# An antibody Fv against a bacterial 4Fe-4S ferredoxin

Our starting design was an antibody Fv, modelled against a bacterial 4Fe-4S ferredoxin-type domain-containing protein. We numbered each chain sequentially, without an antibody numbering scheme.

The target: MPEVKISERFCKGCGLCVWACPKGVLEISLKANAAGIRPAVPKVDVECTACLNCAVICPDAAVEVYK

The starting design: VH: QVQLQETGGGLVQPGGSMKISCVTSGFTLSDYSMSWVRQSPGKGLEWVAEIRRKSLLYTTYYAPSVKGRFTVSRDDSQNMVYLQMNNLRAEDTGIYYCAQPENGPSGMDYWGQGTTVTVSS VL: DIVLTQTPLTLPVSPGQRATISCRASQSSIFAGLNLLNWYQQKPGQPPKLLVHAASKLASGVPARFSGSGSGTDFTLTIHPVEPEDFATYYCQQVEFESSTFGGGTKLEIK

Structure prediction before any mutation:
């Protein structure tokens, strides 16, 4: 089952990957992390299709997709 | 079944204000970004504004031609999207559509029938 | 600012022929790898109807005689064979994160 992971270390919270996902797998976190960033996070029970839009669009290389 | 219906258009003088609405049904509005697109014979289709969905924190974006004069908003609990238009100009005359893109930056799958705004002395 | 230029403005064709409509962007989208270019059909008195998204993917229910192609700055909508119901105005749209742009339209007319 495909899976997307977001690196909190690299994610700047720009929302590009959330916008680019055609299946709505991602959302912007409601809680800021210790750096003050609201990162992208995967939603529970939403199936990723490994289309790679999120990884392609991320300017910070924070997105990994596992097939 | 997704349905979108624009209301509130009409005649308004230059410099005036008008608020138009989009009534939505058949889907969970909070899951979708919503756009306003207008059309006139001289300009064709023109994207006007968008309000993002809940997962994108409801952020708003505007075409340069309307920025500072128009405000898009939504009320997900009432299935409504609004466009407040201030300081209207003759160039704002047209048919205003609300449109729902599918999730992501895909095209706009669903459109209302439009409401006409006429800015004229 | 991205400008989309559609050619031709008016395209006379006969039913059964091939119609080719061009859309050229003034610059590539920063998301060029996603080909965020859509095509719409509009008939008088109706809202636009999505035909193609992501440059080449047909929207649900769109007949296979429609096809989209291109990348970067140059995109094409092809209709083959043209049917009587296809006479309409066609618009391209390029999507950006904070904005969207439509082309000026191409009217497909019966020859």
């Amino acid at each position: 089952m495909p899976e997307v992971k977001i690196s909190e270390r690299f994610c700047k919270g720009c929302g590009l990957c959330v916008w680019a996902c055609p299946k709505g797998v991602l959302e912007i976190s409601l809680k800021a992390n210790a750096a003050g960033i609201r990162p992208a996070v995967p939603k529970v029970d939403v199936e990723c299709t490994a289309c790679l839009n999120c990884a392609v669009i991320c300017p910070d290389a924070a997105v990994e997709v596992y097939k | 079944q997704v349905q979108l219906q624009e209301t509130g258009g009409g005649l308004v003088q230059p410099g005036g204000s008008m608020k138009i609405s989009c009534v939505t049904s058949g889907f969970t509005l909070s899951d979708y970004s919503m756009s306003w697109v207008r059309q006139s014979p001289g300009k064709g289709l023109e994207w006007v504004a968008e309000i993002r969905r809940k997962s994108l924190l409801y952020t708003t974006y505007y075409a340069p031609s309307v920025k500072g004069r128009f405000t898009v908003s939504r009320d997900d609990s009432q299935n409504m999207v609004y466009l407040q238009m201030n300081n209207l100009r003759a160039e704002d005359t047209g048919i205003y559509y609300c449109a729902q893109p599918e999730n992501g930056p895909s095209g706009m799958d669903y459109w209302g029938q439009g409401t006409t705004v006429t800015v004229s002395s | 600012d991205i400008v989309l230029t559609q050619t031709p403005l008016t395209l006379p064709v006969s039913p059964g022929q091939r119609a080719t409509i061009s859309c050229r962007a003034s610059q590539s989208s920063i998301f060029a790898g996603l080909n965020l270019l859509n095509w719409y059909q509009q008939k008088p008195g109706q809202p636009p109807k999505l035909l193609v998204h992501a440059a080449s993917k047909l929207a649900s229910g769109v007949p296979a005689r429609f096809s989209g192609s291109g990348s970067g700055t140059d995109f094409t909508l092809t209709i083959h064979p043209v049917e009587p119901e296809d006479f309409a105005t066609y618009y391209c749209q390029q999507v950006e994160f904070e904005s969207s742009t439509f082309g000026g339209g191409t009217k497909l007319e019966i020859k």

The Fv sat around the target's W19, in a short helix. Light-chain F31, L36, V95 and F97 packed against that tryptophan, as did heavy-chain L56 and P105. On one flank, light-chain L34 met the target's N53, V56 and I57. On the other, heavy-chain CDR-H2 lay along the target strand carrying E27 and I28.

Every structure and outcome here was computed, and none was tested at the bench. In each round, a script edited the best design so far, which we called the template.

## The loops around the tryptophan

Round 1 tried heavy-chain L57Y + N103L. The leucine had rested on the target's I28, the asparagine on P22. The pair rendered the binder less sticky in the prediction. No reliable pose emerged, so we could not tell which edit was responsible.

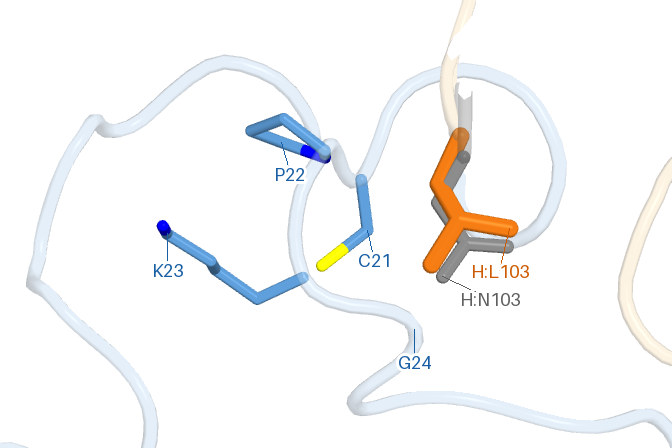
Heavy-chain N103L near target C21, P22, K23 and G24, with the old side chain gray, the new one orange and target residues blue. Throughout, dashed lines are the polar contacts of just the one model drawn; the text follows the consensus of the predictions, so the two can differ.

Round 2 made light-chain F97T, replacing a ring that covered the target's G15, L16 and W19. This variant's predicted binding was weaker than the template's. Its placement was uncertain, but a small, polar threonine probably could not cover that nonpolar patch.

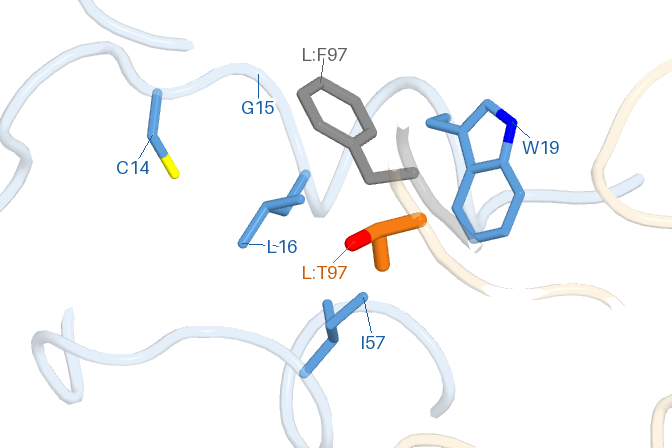
Light-chain F97T with target G15, L16, W19 and I57.

Round 3 combined heavy-chain N103I + light-chain L34F, at the contact with target P22 and the one with N53, V56 and I57. Predicted affinity moved upward, and this became the template. F34 kept the leucine's partners, while I103 only grazed W19, C21, P22 and G24. A broader ring may have covered the helix better, though the credit belonged to the pair.

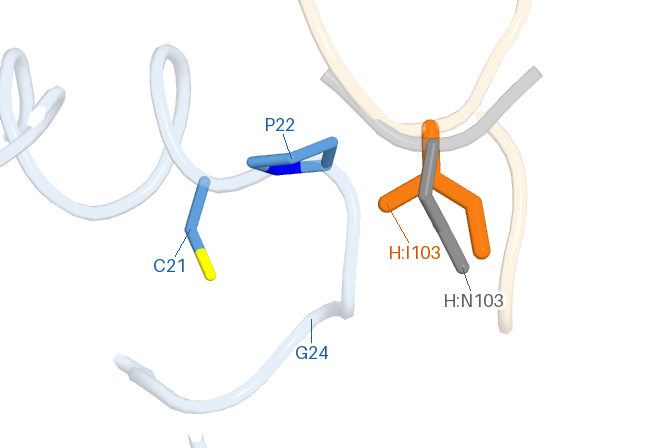
Heavy-chain N103I beside target C21, P22 and G24.

Round 4 brought heavy-chain G104V + light-chain E96Y. Both old residues had brushed the target's W19, and the glycine also C21 and P22. The modelled hold loosened sharply, leaving no trustworthy pose. A branched valine might have strained the loop, or the tyrosine might have crowded its neighbours.

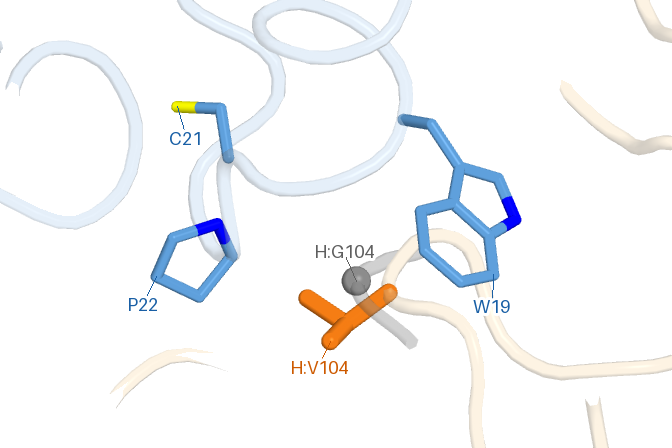
Heavy-chain G104V near target W19, C21 and P22.

Round 5 was heavy-chain L56A + light-chain F31L. L56 had packed on the target's G15, V18 and W19, and F31 on L16, W19 and I57. These edits left the binder far less sticky in the model, with no settled position. Shrinking both side chains together plausibly stripped too much cover from W19.

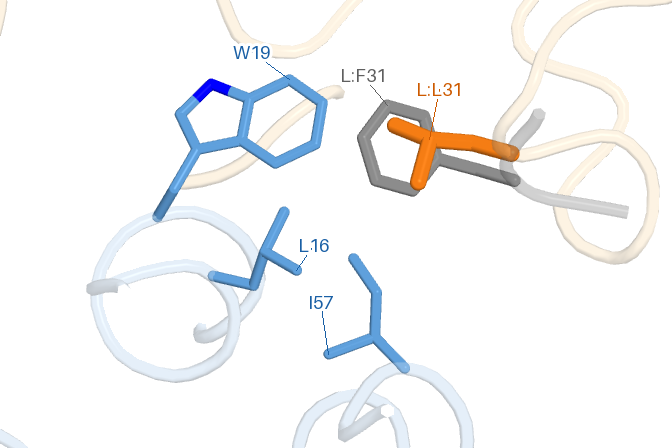
Light-chain F31L with target L16, W19 and I57.

## The strand edge and the central helix

Round 6 tested heavy-chain R52V + S55P. The arginine had skimmed the target's W19; the serine had packed on E27 and made a backbone hydrogen bond with I28. Predicted binding was weaker than the template's. P55 kept the serine's contacts and reached K43, whereas V52 made no lasting contact. Losing the arginine may have mattered, but the edits were not separated.

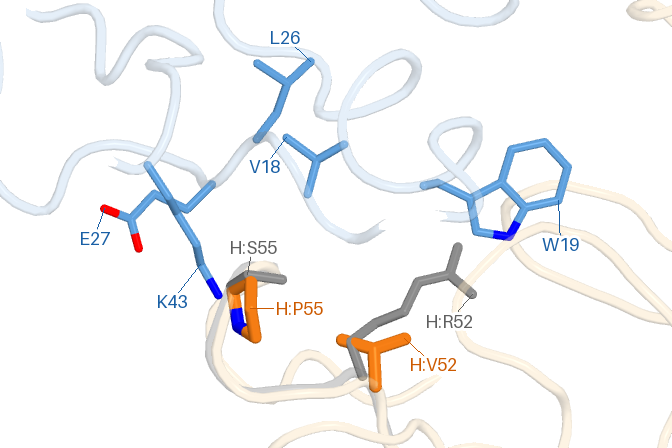
Heavy-chain S55P + R52V with target V18, W19, E27 and K43.

In round 7 came heavy-chain Y58S + I103N. The tyrosine had no regular target partner, and the isoleucine had lightly touched the stretch around P22. Computed affinity moved downward. N103 packed on P22 again and S58 stayed clear, so the contacts did not explain the drop.

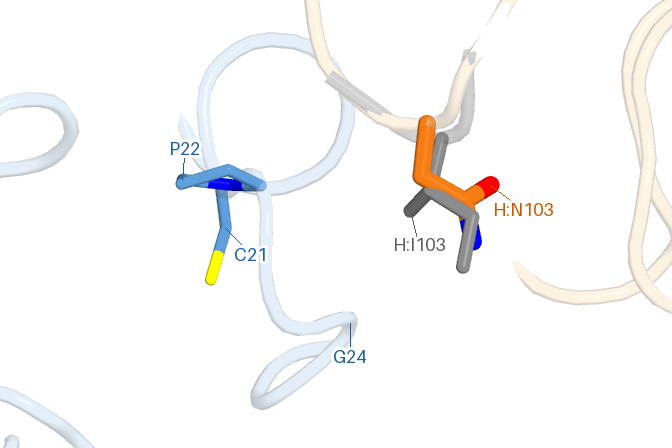
Heavy-chain I103N beside target C21, P22 and G24.

Round 8 put light-chain F97V where the ring met target G15, L16 and W19. The predicted hold loosened greatly, and no convincing pose remained. Valine is nonpolar, so together with the threonine result this suggested that the site needed phenylalanine's reach and flat face.

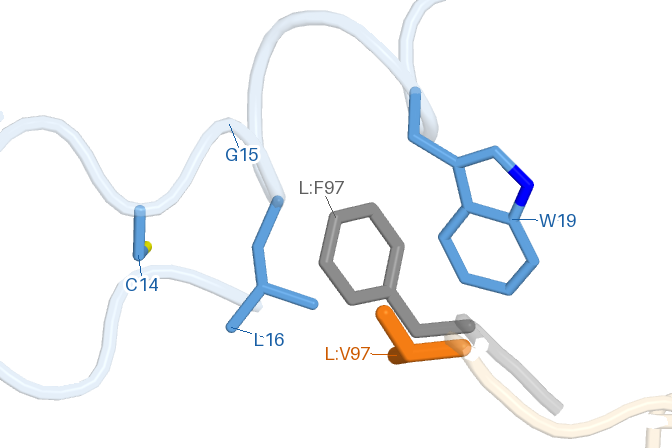
Light-chain F97V, laid onto the earlier design's pose, with target G15, L16 and W19.

Round 9 introduced heavy-chain S55L, at the serine lying against target E27 and I28. It rendered the binder much less sticky by prediction, and the complex could not be placed with confidence. A bulky, oily side chain probably suited the charged surroundings of E27 and K43 poorly.

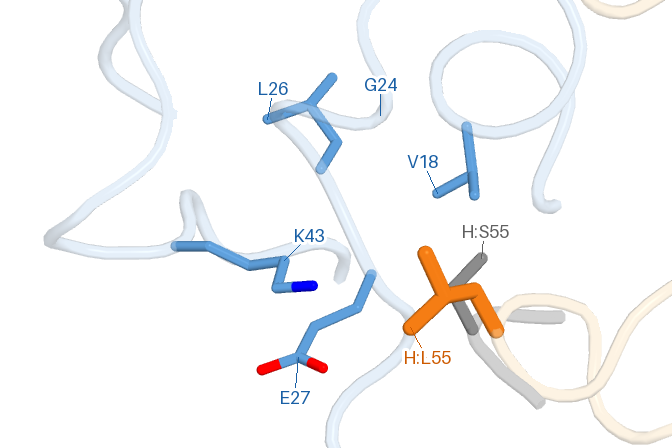
Heavy-chain S55L near target V18, E27 and K43.

Round 10 joined heavy-chain P105F + light-chain I30M + F31L + V95I. P105 had touched the target's W19 and A20, F31 its L16, W19 and I57, and V95 its W19; I30 had no consistent partner. This variant was predicted to bind more strongly and became the template. F105 and I95 kept their predecessors' contacts, L31 gave up L16, and M30 stayed away. The larger side chains may have enclosed W19 more snugly, though no edit was isolated. F31L was evidently tolerable here, which cast suspicion on heavy-chain L56A in round 5.

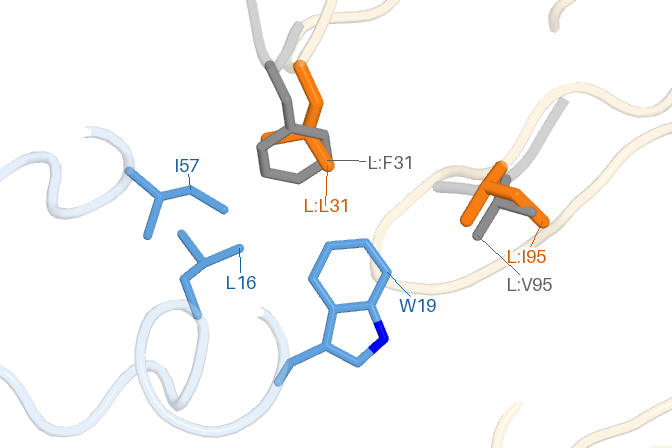
Light-chain F31L + V95I with target L16, W19 and I57.

## Both flanks and CDR-H3

Round 11 took heavy-chain S55L + P101G + I103N + light-chain F34Y. S55 had met the target's E27 and I28, I103 its P22, and F34 its N53, V56 and I57, while P101 made no sustained contact. Predicted affinity fell steeply, without a dependable pose. S55L had already done that alone, so we learned little about the others.

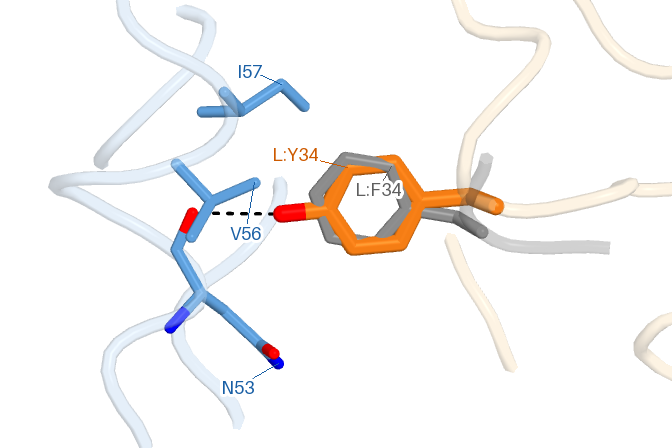
Light-chain F34Y against target N53, V56 and I57.

Round 12 applied heavy-chain S55N + light-chain F34I + E96D + F97Y. The old residues had touched, in turn, the target's strand, the helix bearing I57, the fringe of W19, and the patch of G15, L16 and W19. The computed hold loosened severely, and the pose was unresolved. Removing one ring and adding a hydroxyl to another could each have disturbed nonpolar packing.

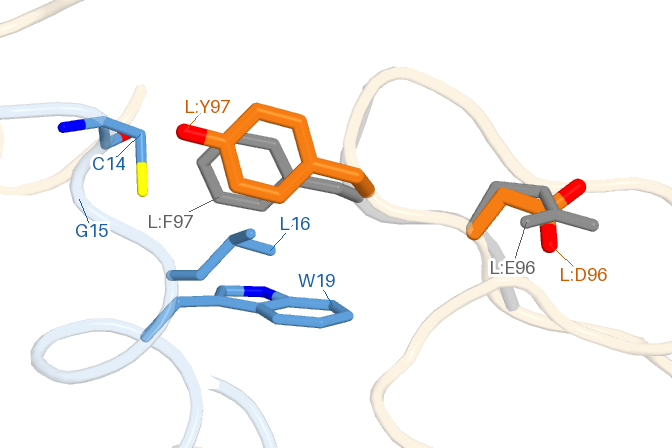
Light-chain F97Y + E96D, laid onto the earlier design's pose, with target G15, L16 and W19.

Round 13 grouped heavy-chain S55G + L56M + F105N + light-chain L31F. The serine had lain on the target's strand, and the other three had all packed on W19. The set made the binder far less sticky in the prediction, with no credible placement. A polar asparagine beside W19 and a floppier CDR-H2 were both possible causes.

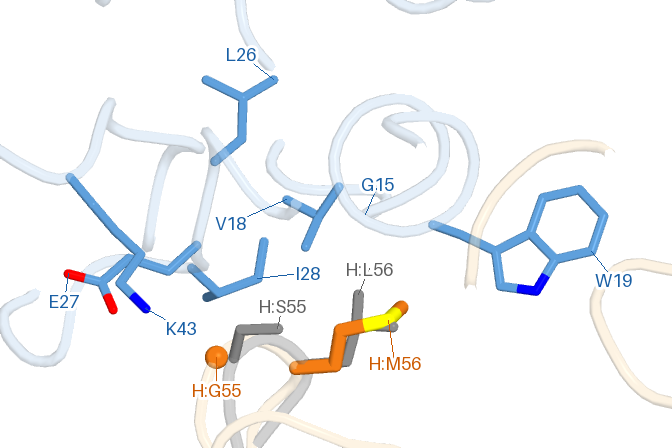
Heavy-chain L56M + S55G with target V18, W19, E27 and I28.

Round 14 made heavy-chain G104N, where the glycine had glanced off target W19 through P22. Predicted binding was on par with that of the template, which we kept. N104 packed on P22, so there seemed to be room for a side chain, but no evident reward.

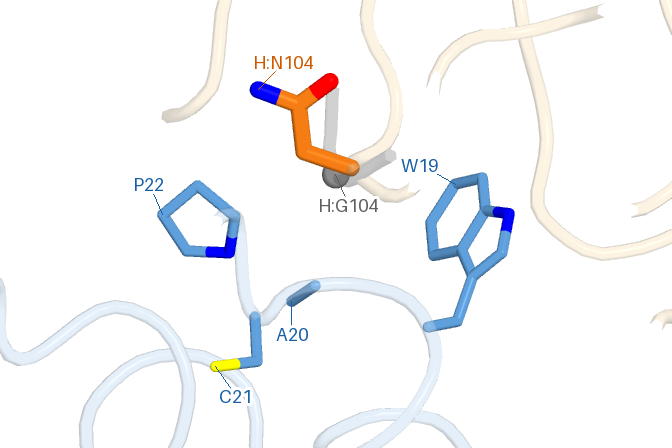
Heavy-chain G104N with target W19, A20, C21 and P22.

Round 15 tried light-chain F34P, at the ring resting on target N53, V56 and I57. Modelled affinity dropped a long way. The proline lost steady contact with the target, probably because it was too short, and it may also have reshaped CDR-L1.

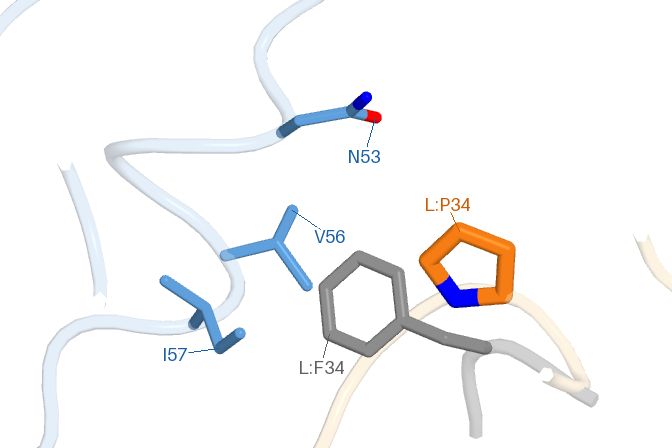
Light-chain F34P near target N53, V56 and I57.

Round 16 combined heavy-chain I103N + F105P + D109K + light-chain E96Q. I103 had packed on the target's P22 and F105 on W19 and A20; E96 had skimmed W19, and D109 had no stable contact. The predicted hold loosened. Yet the replacements kept the same partners, heavy-chain G104 gained a backbone hydrogen bond with W19, and light-chain A32 reached I57. Those gains perhaps failed to offset reduced nonpolar bulk or altered charge.

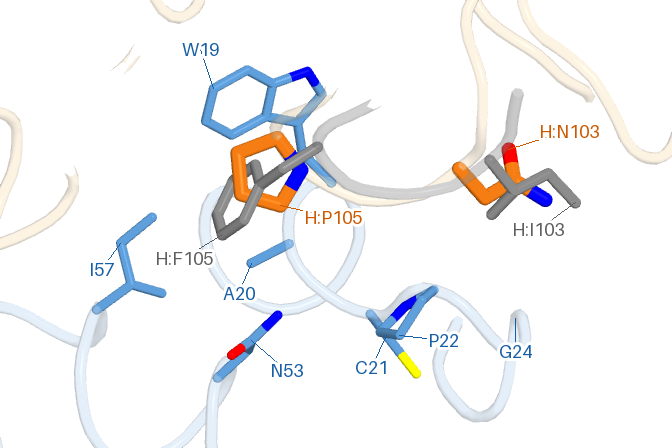
Heavy-chain F105P + I103N with target W19, A20, P22 and N53.

## CDR-H2 and its neighbours

Round 17 tested heavy-chain R52L, replacing an arginine that only just reached the target's W19. It rendered the binder far less sticky in the model. L52, like the earlier valine, made no persistent contact. So faint a contact hardly explained the loss; the arginine may have supported the surrounding loops.

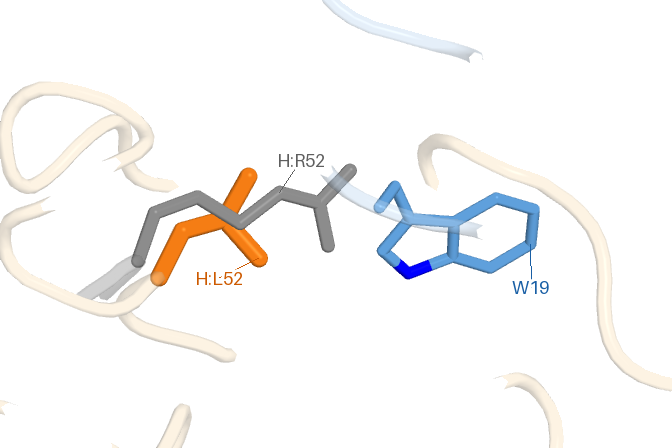
Heavy-chain R52L near target W19.

Round 18 placed heavy-chain S55D at the serine that met target E27 and I28. This variant's predicted binding was stronger, and it became the template. D55 retained those contacts, including the backbone hydrogen bond, added packing on V18 and K43, and formed a salt bridge with K43. Proline had also reached that lysine, but only aspartate offered a complementary charge, the likely source of the gain.

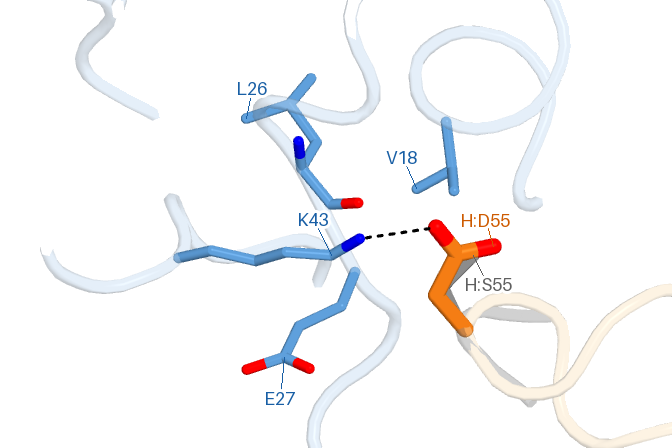
Heavy-chain S55D with target V18, L26, E27 and K43.

## What the target asked of a binder

The best design overall came from round 18: VH: QVQLQETGGGLVQPGGSMKISCVTSGFTLSDYSMSWVRQSPGKGLEWVAEIRRKDLLYTTYYAPSVKGRFTVSRDDSQNMVYLQMNNLRAEDTGIYYCAQPEIGFSGMDYWGQGTTVTVSS VL: DIVLTQTPLTLPVSPGQRATISCRASQSSMLAGFNLLNWYQQKPGQPPKLLVHAASKLASGVPARFSGSGSGTDFTLTIHPVEPEDFATYYCQQIEFESSTFGGGTKLEIK

It carried heavy-chain S55D + N103I + P105F and light-chain I30M + F31L + L34F + V95I. It was predicted to bind far better than the starting design, with moderate confidence in its interface.

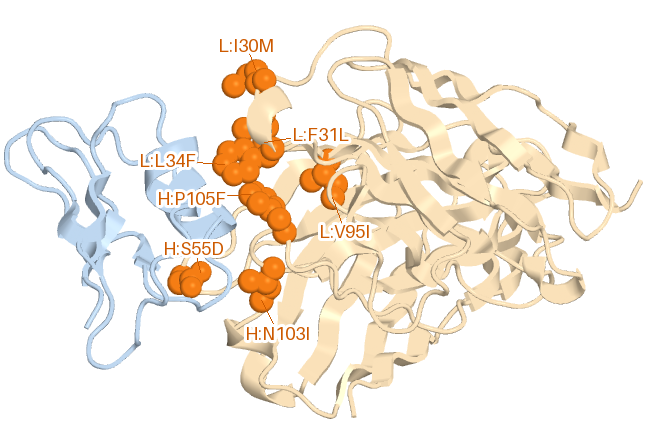
The final complex, with the target pale blue, the binder pale orange and side chains that differ from the start as orange spheres.

The predictions favored a nonpolar enclosure for the target's W19, built from heavy-chain L56 and F105 and light-chain L31, L36, I95 and F97. They preferred phenylalanine at light-chain 97, over G15 and L16, and a large nonpolar residue at light-chain 34, against N53, V56 and I57. Along the strand they favored a short acid at heavy-chain 55, pairing with K43 while its backbone bonded to I28. Heavy-chain R53 still hydrogen-bonded to the backbone of V18, L57 covered I28, and I103 lay on P22, although the support for I103, F105, L31 and I95 came only from combined edits.

The predictions argued against small side chains at light-chain 97, proline at light-chain 34, leucine at heavy-chain 55, and an aliphatic replacement for heavy-chain R52, however slight its contact looked.